The starting design was a 67-residue minibinder whose two helices, joined by an acidic loop, lay against a largely helical surface of an archaeal DUF86 domain-containing protein.

Target sequence: MDRQAVDGSEGMVMAHELSPKERPELLTLHQGLRNIVTALRQFLDTEDYTHLEKALNILETIKTNKHYHTLSGRLDLENNLKTMHQIYQTYGGNIDDFVHGRLLDQVVYTIVRANIISTGLEFKLKRMRKG

Starting binder sequence: HRKKKRRKSRKEKKRKLKELIEELMKSFDKVVKKILDSDDDDDDDEKEFKKIARKAISLLRFLMKEA

Predicted starting complex, target first:
């Protein structure tokens, strides 16, 4: 038995399996979710379509993350973002009061949904650090 | 008696929704910061967050059905 390997190899036995591969990718996923929240809040504030488009582009990027499919609520996030995009494309910025009210409700719902998903991932990341 | 108020509610609805989201996000941020700053038992903090999240979702679903 090698005492020096035990001293310096804590990362070799435990950290190889736990931290190098999974944590960085989960952190990237988390940052993507936070960036979606920011973009949607900017969309709510300005009603500038470029912010909604940014949120959709970020969604497509994080969907390639291997951990994306573990997120509870991800399909609801996807459906809401795509529906808001379809509404904007259909009306081309010529949105009447009824459609506008529904869009605003859906934006707020989607912000909160994305934030809840992001926070759940923060709890997961905290537990992995201990583990 | 006040049928003409329906047209003015668009701006008022947006303002109220922005205030609602700011308050909800403040509540979430407070819980998240508490969890991140104190490396303690995560069971109580996670339960508190879930309670806030559930109430927020229920309120928002109610508002979306009102339309």
């Amino acid at each position: 038995m090698d005492r020096q390997a035990v001293d310096g190899s804590e990362g070799m036995v435990m950290a190889h399996e736990l931290s190098p591969k999974e944590r960085p990718e989960l952190l990237t996923l988390h940052q993507g979710l936070r960036n979606i929240v920011t973009a949607l809040r900017q969309f709510l504030d300005t009603e500038d379509y470029t912010h909604l488009e940014k949120a959709l582009n970020i969604l497509e990027t994080i969907k390639t993350n291997k951990h994306y499919h573990t997120l509870s609520g991800r399909l609801d996030l996807e459906n809401n973002l795509k529906t808001m995009h379809q509404i904007y494309q259909t009306y081309g910025g010529n949105i009447d009061d009824f459609v506008h009210g529904r869009l605003l409700d859906q934006v707020v719902y989607t912000i909160v949904r994305a934030n809840i998903i992001s926070t759940g991932l923060e709890f997961k990341l905290k537990r992995m650090r201990k583990g | 008696h006040r049928k003409k108020k329906r047209r003015k509610s668009r701006k008022e609805k947006k303002r109220k929704l922005k205030e609602l989201i700011e308050e909800l996000m403040k509540s979430f941020d407070k819980v998240v910061k508490k969890i991140l700053d104190s490396d303690d038992d995560d069971d109580d903090d996670e339960k508190e967050f879930k309670k806030i999240a559930r109430k927020a979702i229920s309120l928002l679903r109610f508002l979306m059905k009102e339309a």

The binder's first helix began with basic residues, R10, K13, K14 and K18, paired with the target's D97, D105, E47 and D45, respectively. It continued with nonpolar side chains running along the target from L104 to F123. The second helix returned beside it, covering the target's F123, I116 and Y109. All structures and binding effects described here were computed, and none was measured. Each mutant was compared with its parent, the best design up to that point.

The first mutant carried R10->H and M25->S, and the predicted consequence was impaired binding. Histidine still lay against the target's D97 and H100, but exchanged the salt bridge to D97 for a hydrogen bond to its backbone. Serine left the target's N115 and hydrogen-bonded to its R41. Either the lost charge pair or the lost packing could have been responsible.

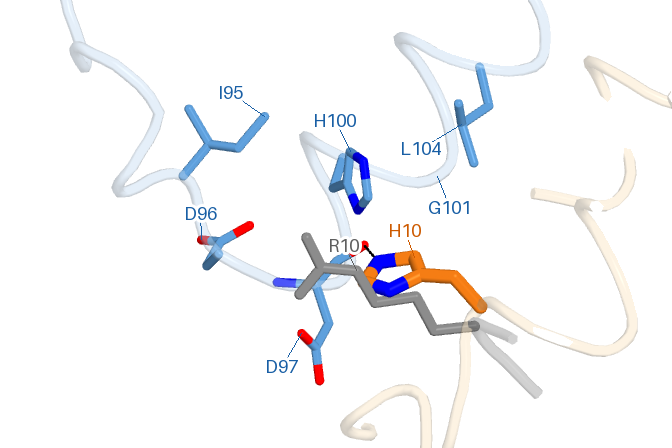
R10->H beside the target's D97 and H100, with the old side chain in gray, the new one in orange and target residues in blue. Throughout, dashed lines are the polar contacts of just the one model drawn; the text follows the consensus of the predictions, so the two can differ.

Following M25->L and A53->S, the binder was predicted to bind more tightly. Leucine kept the contact with the target's N115 and also reached its R41, while serine, like alanine, rested on the target's I116. The backbone of the binder's M64 gained a hydrogen bond to the target's R102. The two edits could not be credited separately, and both were carried forward in the new parent.

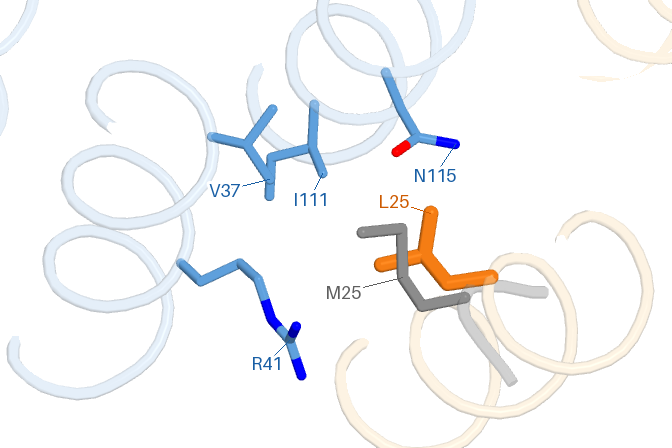
M25->L with the target's V37, R41, I111 and N115.

Within the first helix, D29->F sharply decreased the predicted affinity. Neither side chain made steady contact with the target, so the contacts did not explain the result, although an exposed aromatic ring may have suited the binder itself poorly.

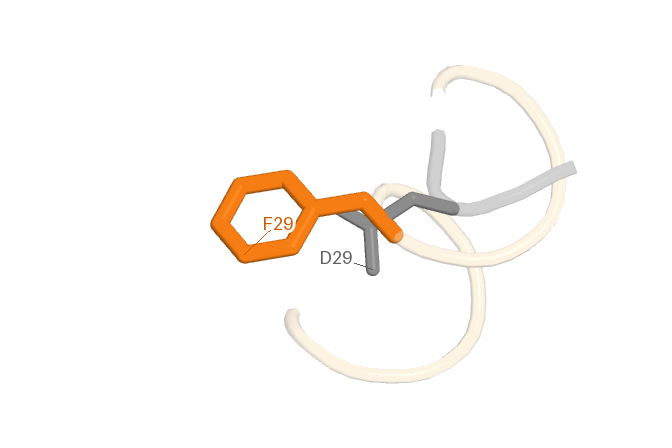
D29->F, with no target residue near enough to be drawn.

R7->F with K14->N left the modelled hold on the target far looser. Phenylalanine added a contact with the target's D97. Asparagine, however, retained only the target's L104, giving up lysine's salt bridge to E47 and hydrogen bond to the D45 backbone. A short, neutral amide was probably a poor substitute at this acidic patch, though the edits were not separated.

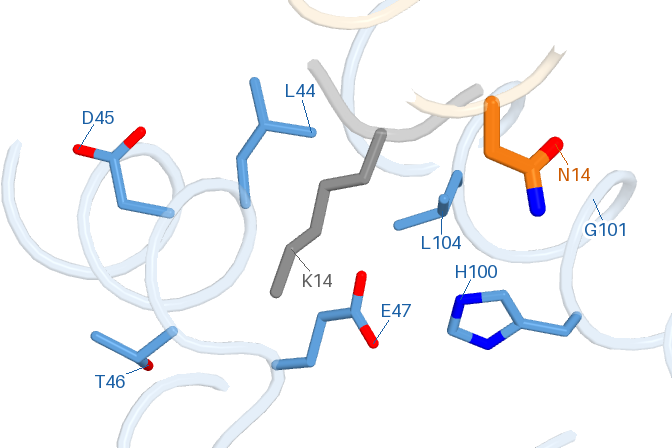
K14->N with the target's L44, D45, E47 and L104.

The E22->N mutant was expected to bind less avidly than the parent. A salt bridge to the target's R41 became a neutral hydrogen bond, suggesting that the negative charge mattered. The binder's M64 also lost its backbone hydrogen bond to the target's R102.

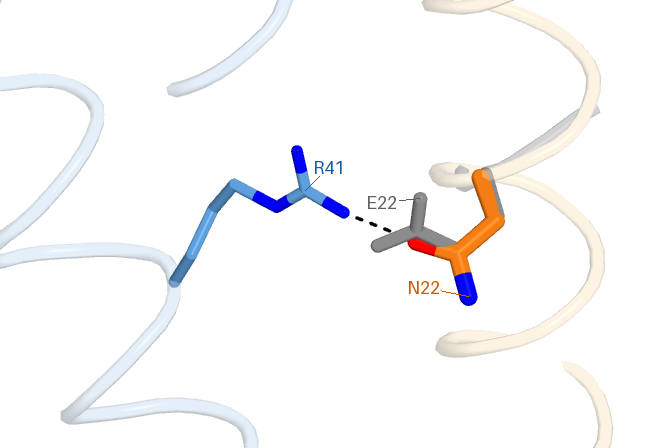
E22->N and the target's R41.

For the V32->F mutant, the modelled interface bound much worse. Valine had sat on the target's T119, whereas the ring met its E122, perhaps because it could not fit the same space. The binder's K14 gained a hydrogen bond to the target's L44 backbone, and M64's bond to R102 was lost.

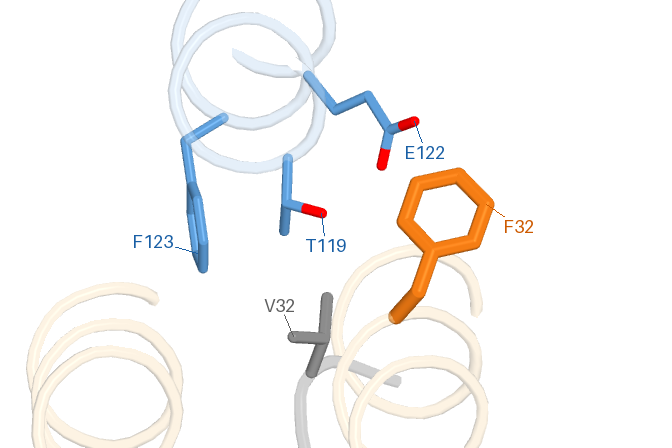
V32->F with the target's T119, E122 and F123.

The binder was next changed by R10->K, and predicted binding suffered. Lysine kept the charge but touched only the target's H100, losing the D97 salt bridge and a hydrogen bond to the I95 backbone. Arginine's broad guanidinium group may have been better at engaging both at once. Again, the binder's K14 gained the bond to L44 and M64 lost the bond to R102.

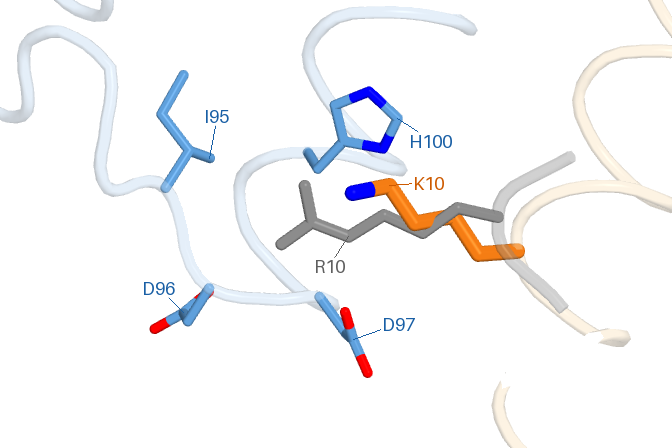
R10->K with the target's I95, D96, D97 and H100.

After M64->Y, the binder was predicted to bind less tightly. Tyrosine lay against the target's D105 and Y109, as methionine had, but the backbone hydrogen bond to its R102 disappeared. The rigid ring brought no new partner and may have settled less easily than the flexible methionine.

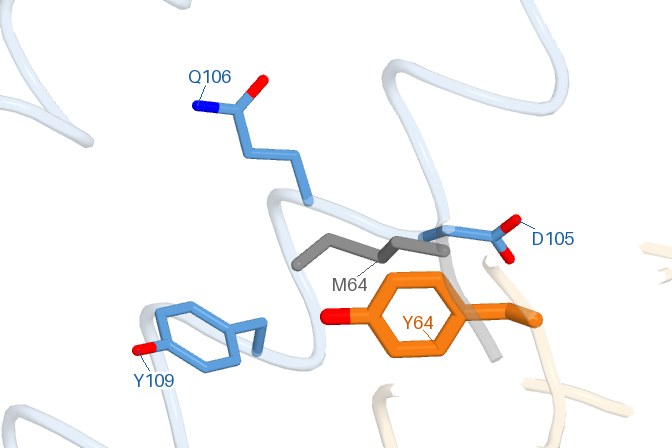
M64->Y with the target's D105, Q106 and Y109.

Together, K18->I and L60->F decreased the computed affinity. Isoleucine preserved contact with the target's L44 but could not form the salt bridge to its D45. Phenylalanine stayed on the target's Y109 and traded V112 for V108. The binder's K14 gained the bond to L44, and its R61 no longer lay near the target's like-charged R113, but these apparently did not compensate.

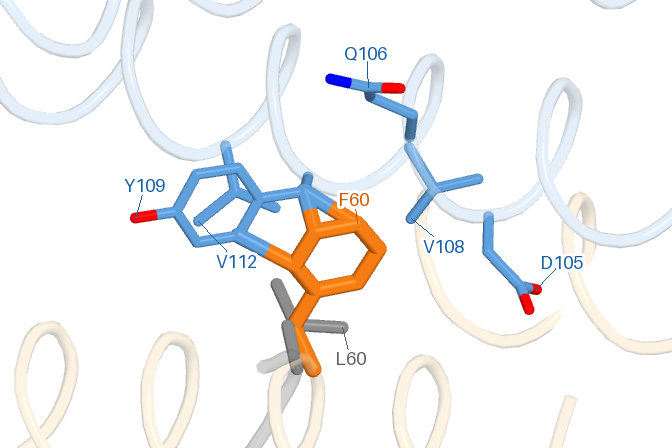
L60->F with the target's V108, Y109 and V112.

V32->E with F49->L left the predicted hold looser than the parent's. Glutamate moved off the target's T119 and placed its charge beside the similarly negative E122. Leucine kept T119 but lost the target's I116 and F123, both covered by the larger ring. Repulsion and thinner packing plausibly outweighed new salt bridges from the binder's D41 and D43 to the target's R127.

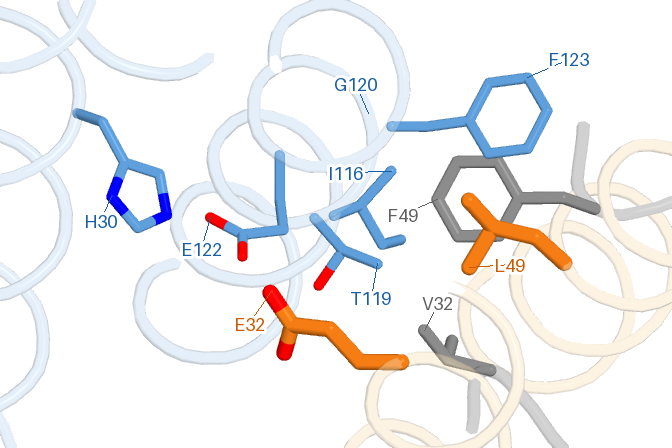
V32->E and F49->L with the target's I116, T119, E122 and F123.

The F28->L mutant was expected to bind far less avidly than the parent. Phenylalanine had rested on the target's I116, and with leucine the binder could not be placed reliably. The ring may have filled space that a smaller side chain could not, but no dependable new contacts were available to confirm this.

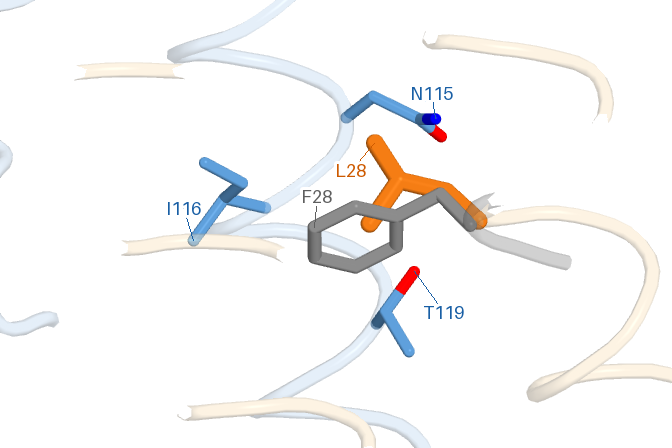
F28->L with the target's N115, I116 and T119.

For the mutant combining E46->V and R61->P, predicted binding was much worse. In the parent, E46 formed a salt bridge to the target's R127, and R61 lay against and hydrogen-bonded to its Y109. Neither replacement could supply those polar bonds, and proline tends to disrupt helices. The mutant's position on the target was uncertain, and the cause remained unresolved.

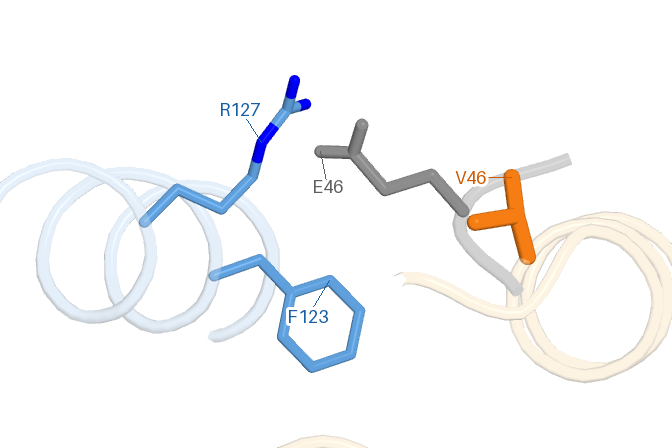
E46->V, laid onto the parent's pose, with the target's F123 and R127.

The edit K13->L was followed by a severe impairment of predicted binding. Lysine had lain against the target's G101 and formed a salt bridge to its D105. Leucine offered that carboxylate no partner, a plausible reason why no convincing arrangement of the complex emerged.

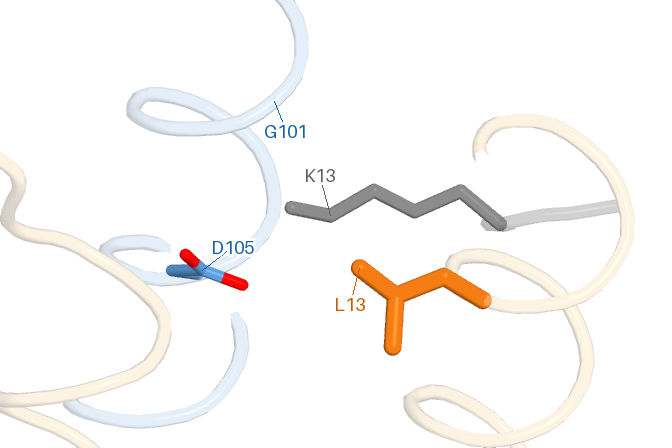
K13->L, superposed on the parent's pose, with the target's G101 and D105.

Following A67->L at its C-terminus, the binder was predicted to bind far less tightly. Alanine had only grazed the target's F98 and R102. Leucine instead met the target's charged D105, and the binder's M64 lost its bond to R102. Nonpolar bulk may have been unwelcome beside an acid, although these modest changes hardly explained so large a decline.

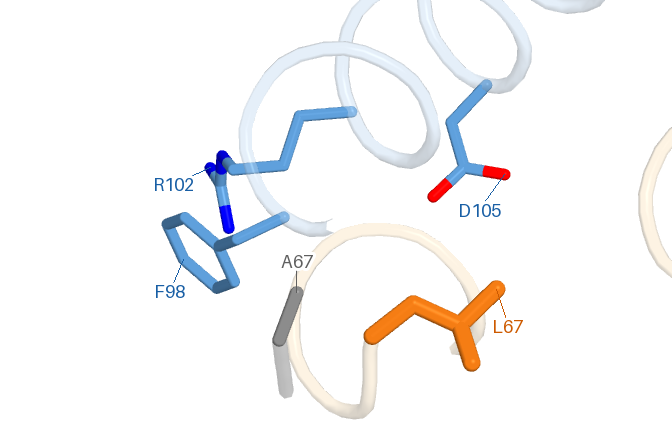
A67->L with the target's F98, R102 and D105.

K14->L greatly decreased the modelled affinity. Leucine still touched the target's E47 and L104, but lost the E47 salt bridge and the D45 backbone hydrogen bond. The binder's E22 and M64 also lost their bonds to the target's R41 and R102. Read alongside the asparagine mutant, this suggested that position 14 needed lysine's charged tip as well as its hydrocarbon stem.

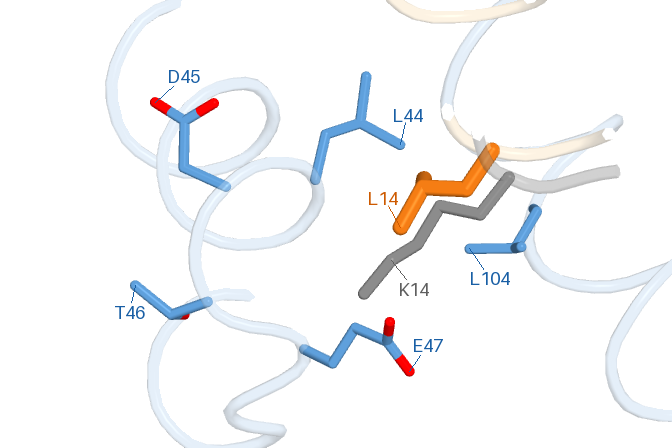
K14->L with the target's D45, E47 and L104.

K13->H with L60->F loosened the predicted hold. Histidine replaced the salt bridge to the target's D105 with a hydrogen bond and left its G101. Phenylalanine now lay on the target's V108 and V112, away from Y109, and the binder's M64 lost its bond to R102. The decline was milder than with K13->L, perhaps because D105 still had a polar partner.

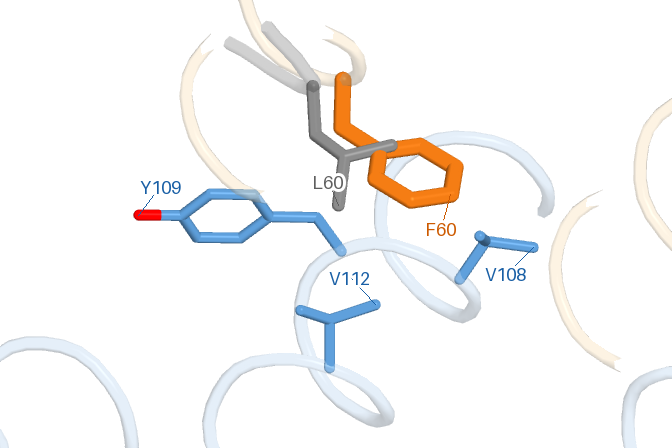
L60->F with the target's V108, Y109 and V112.

The mutant carrying R10->K and F49->E was expected to bind less avidly than the parent. This time lysine kept the salt bridge to the target's D97, though the I95 backbone bond was again absent. Glutamate retained only the target's F123, leaving I116 and T119, and its charge probably suited that largely nonpolar patch poorly. The binder's F28 gained contacts with the target's N115 and T119, and its L36 with E122, while R61 moved away from the target's R113 and M64 lost its bond to R102.

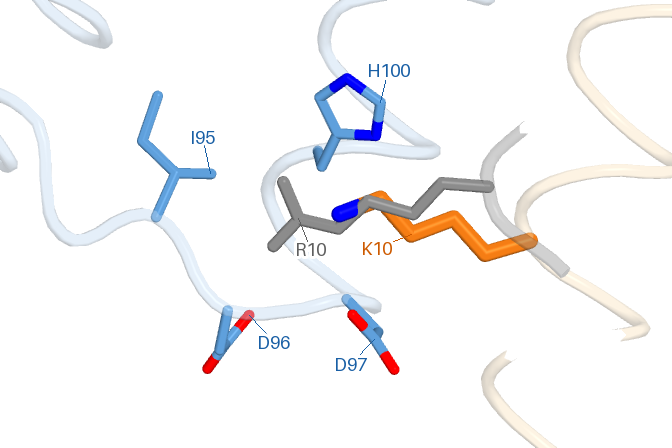
R10->K with the target's I95, D96, D97 and H100.

For the I21->L mutant, the modelled interface bound far better. Both isomers lay on the target's V108 and I111. The binder's K14 gained the bond to the L44 backbone, as it had in several less favored mutants, and its L25 left the target's R41. The contacts therefore did not explain the gain, though leucine's higher helix propensity or different branching may have contributed. The edit was kept.

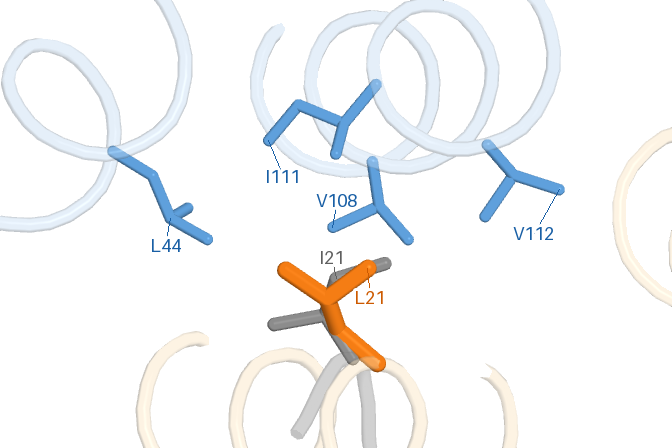
I21->L with the target's L44, V108, I111 and V112.

This mutant was the best design overall, carrying I21->L, M25->L and A53->S. It was predicted to bind far better than the starting design, with a confidently modelled interface.

Final binder sequence: HRKKKRRKSRKEKKRKLKELLEELLKSFDKVVKKILDSDDDDDDDEKEFKKISRKAISLLRFLMKEA

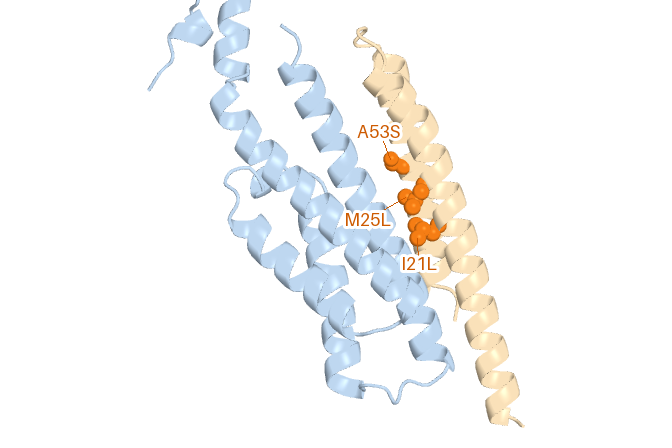
The final complex, with the target in pale blue, the binder in pale orange and the side chains changed from the start as orange spheres.

The predictions favored a binder that met the target's charges with opposite ones: arginine at position 10 for the target's D97 and nearby backbone, lysines at 13 and 14 for its D105 and E47, and glutamate at 22 for its R41. The binder's K18 and E46 paired similarly with the target's D45 and R127, but were altered only alongside other edits.

Along the nonpolar stretch, the predictions favored closely fitted side chains. These were leucine at 21 against the target's V108 and I111, phenylalanine at 28 against its V112 and I116, compact valine at 32 on its T119, and methionine at 64 on its Y109. Evidence for the binder's L25, F49, S53 and L60 came only from paired edits. The changes to avoid, on these predictions, were neutralizing the salt bridges, shrinking the interface phenylalanines, placing an acid beside the target's E122, adding nonpolar bulk at binder positions 29, 32 or 67, and probably putting proline in the second helix.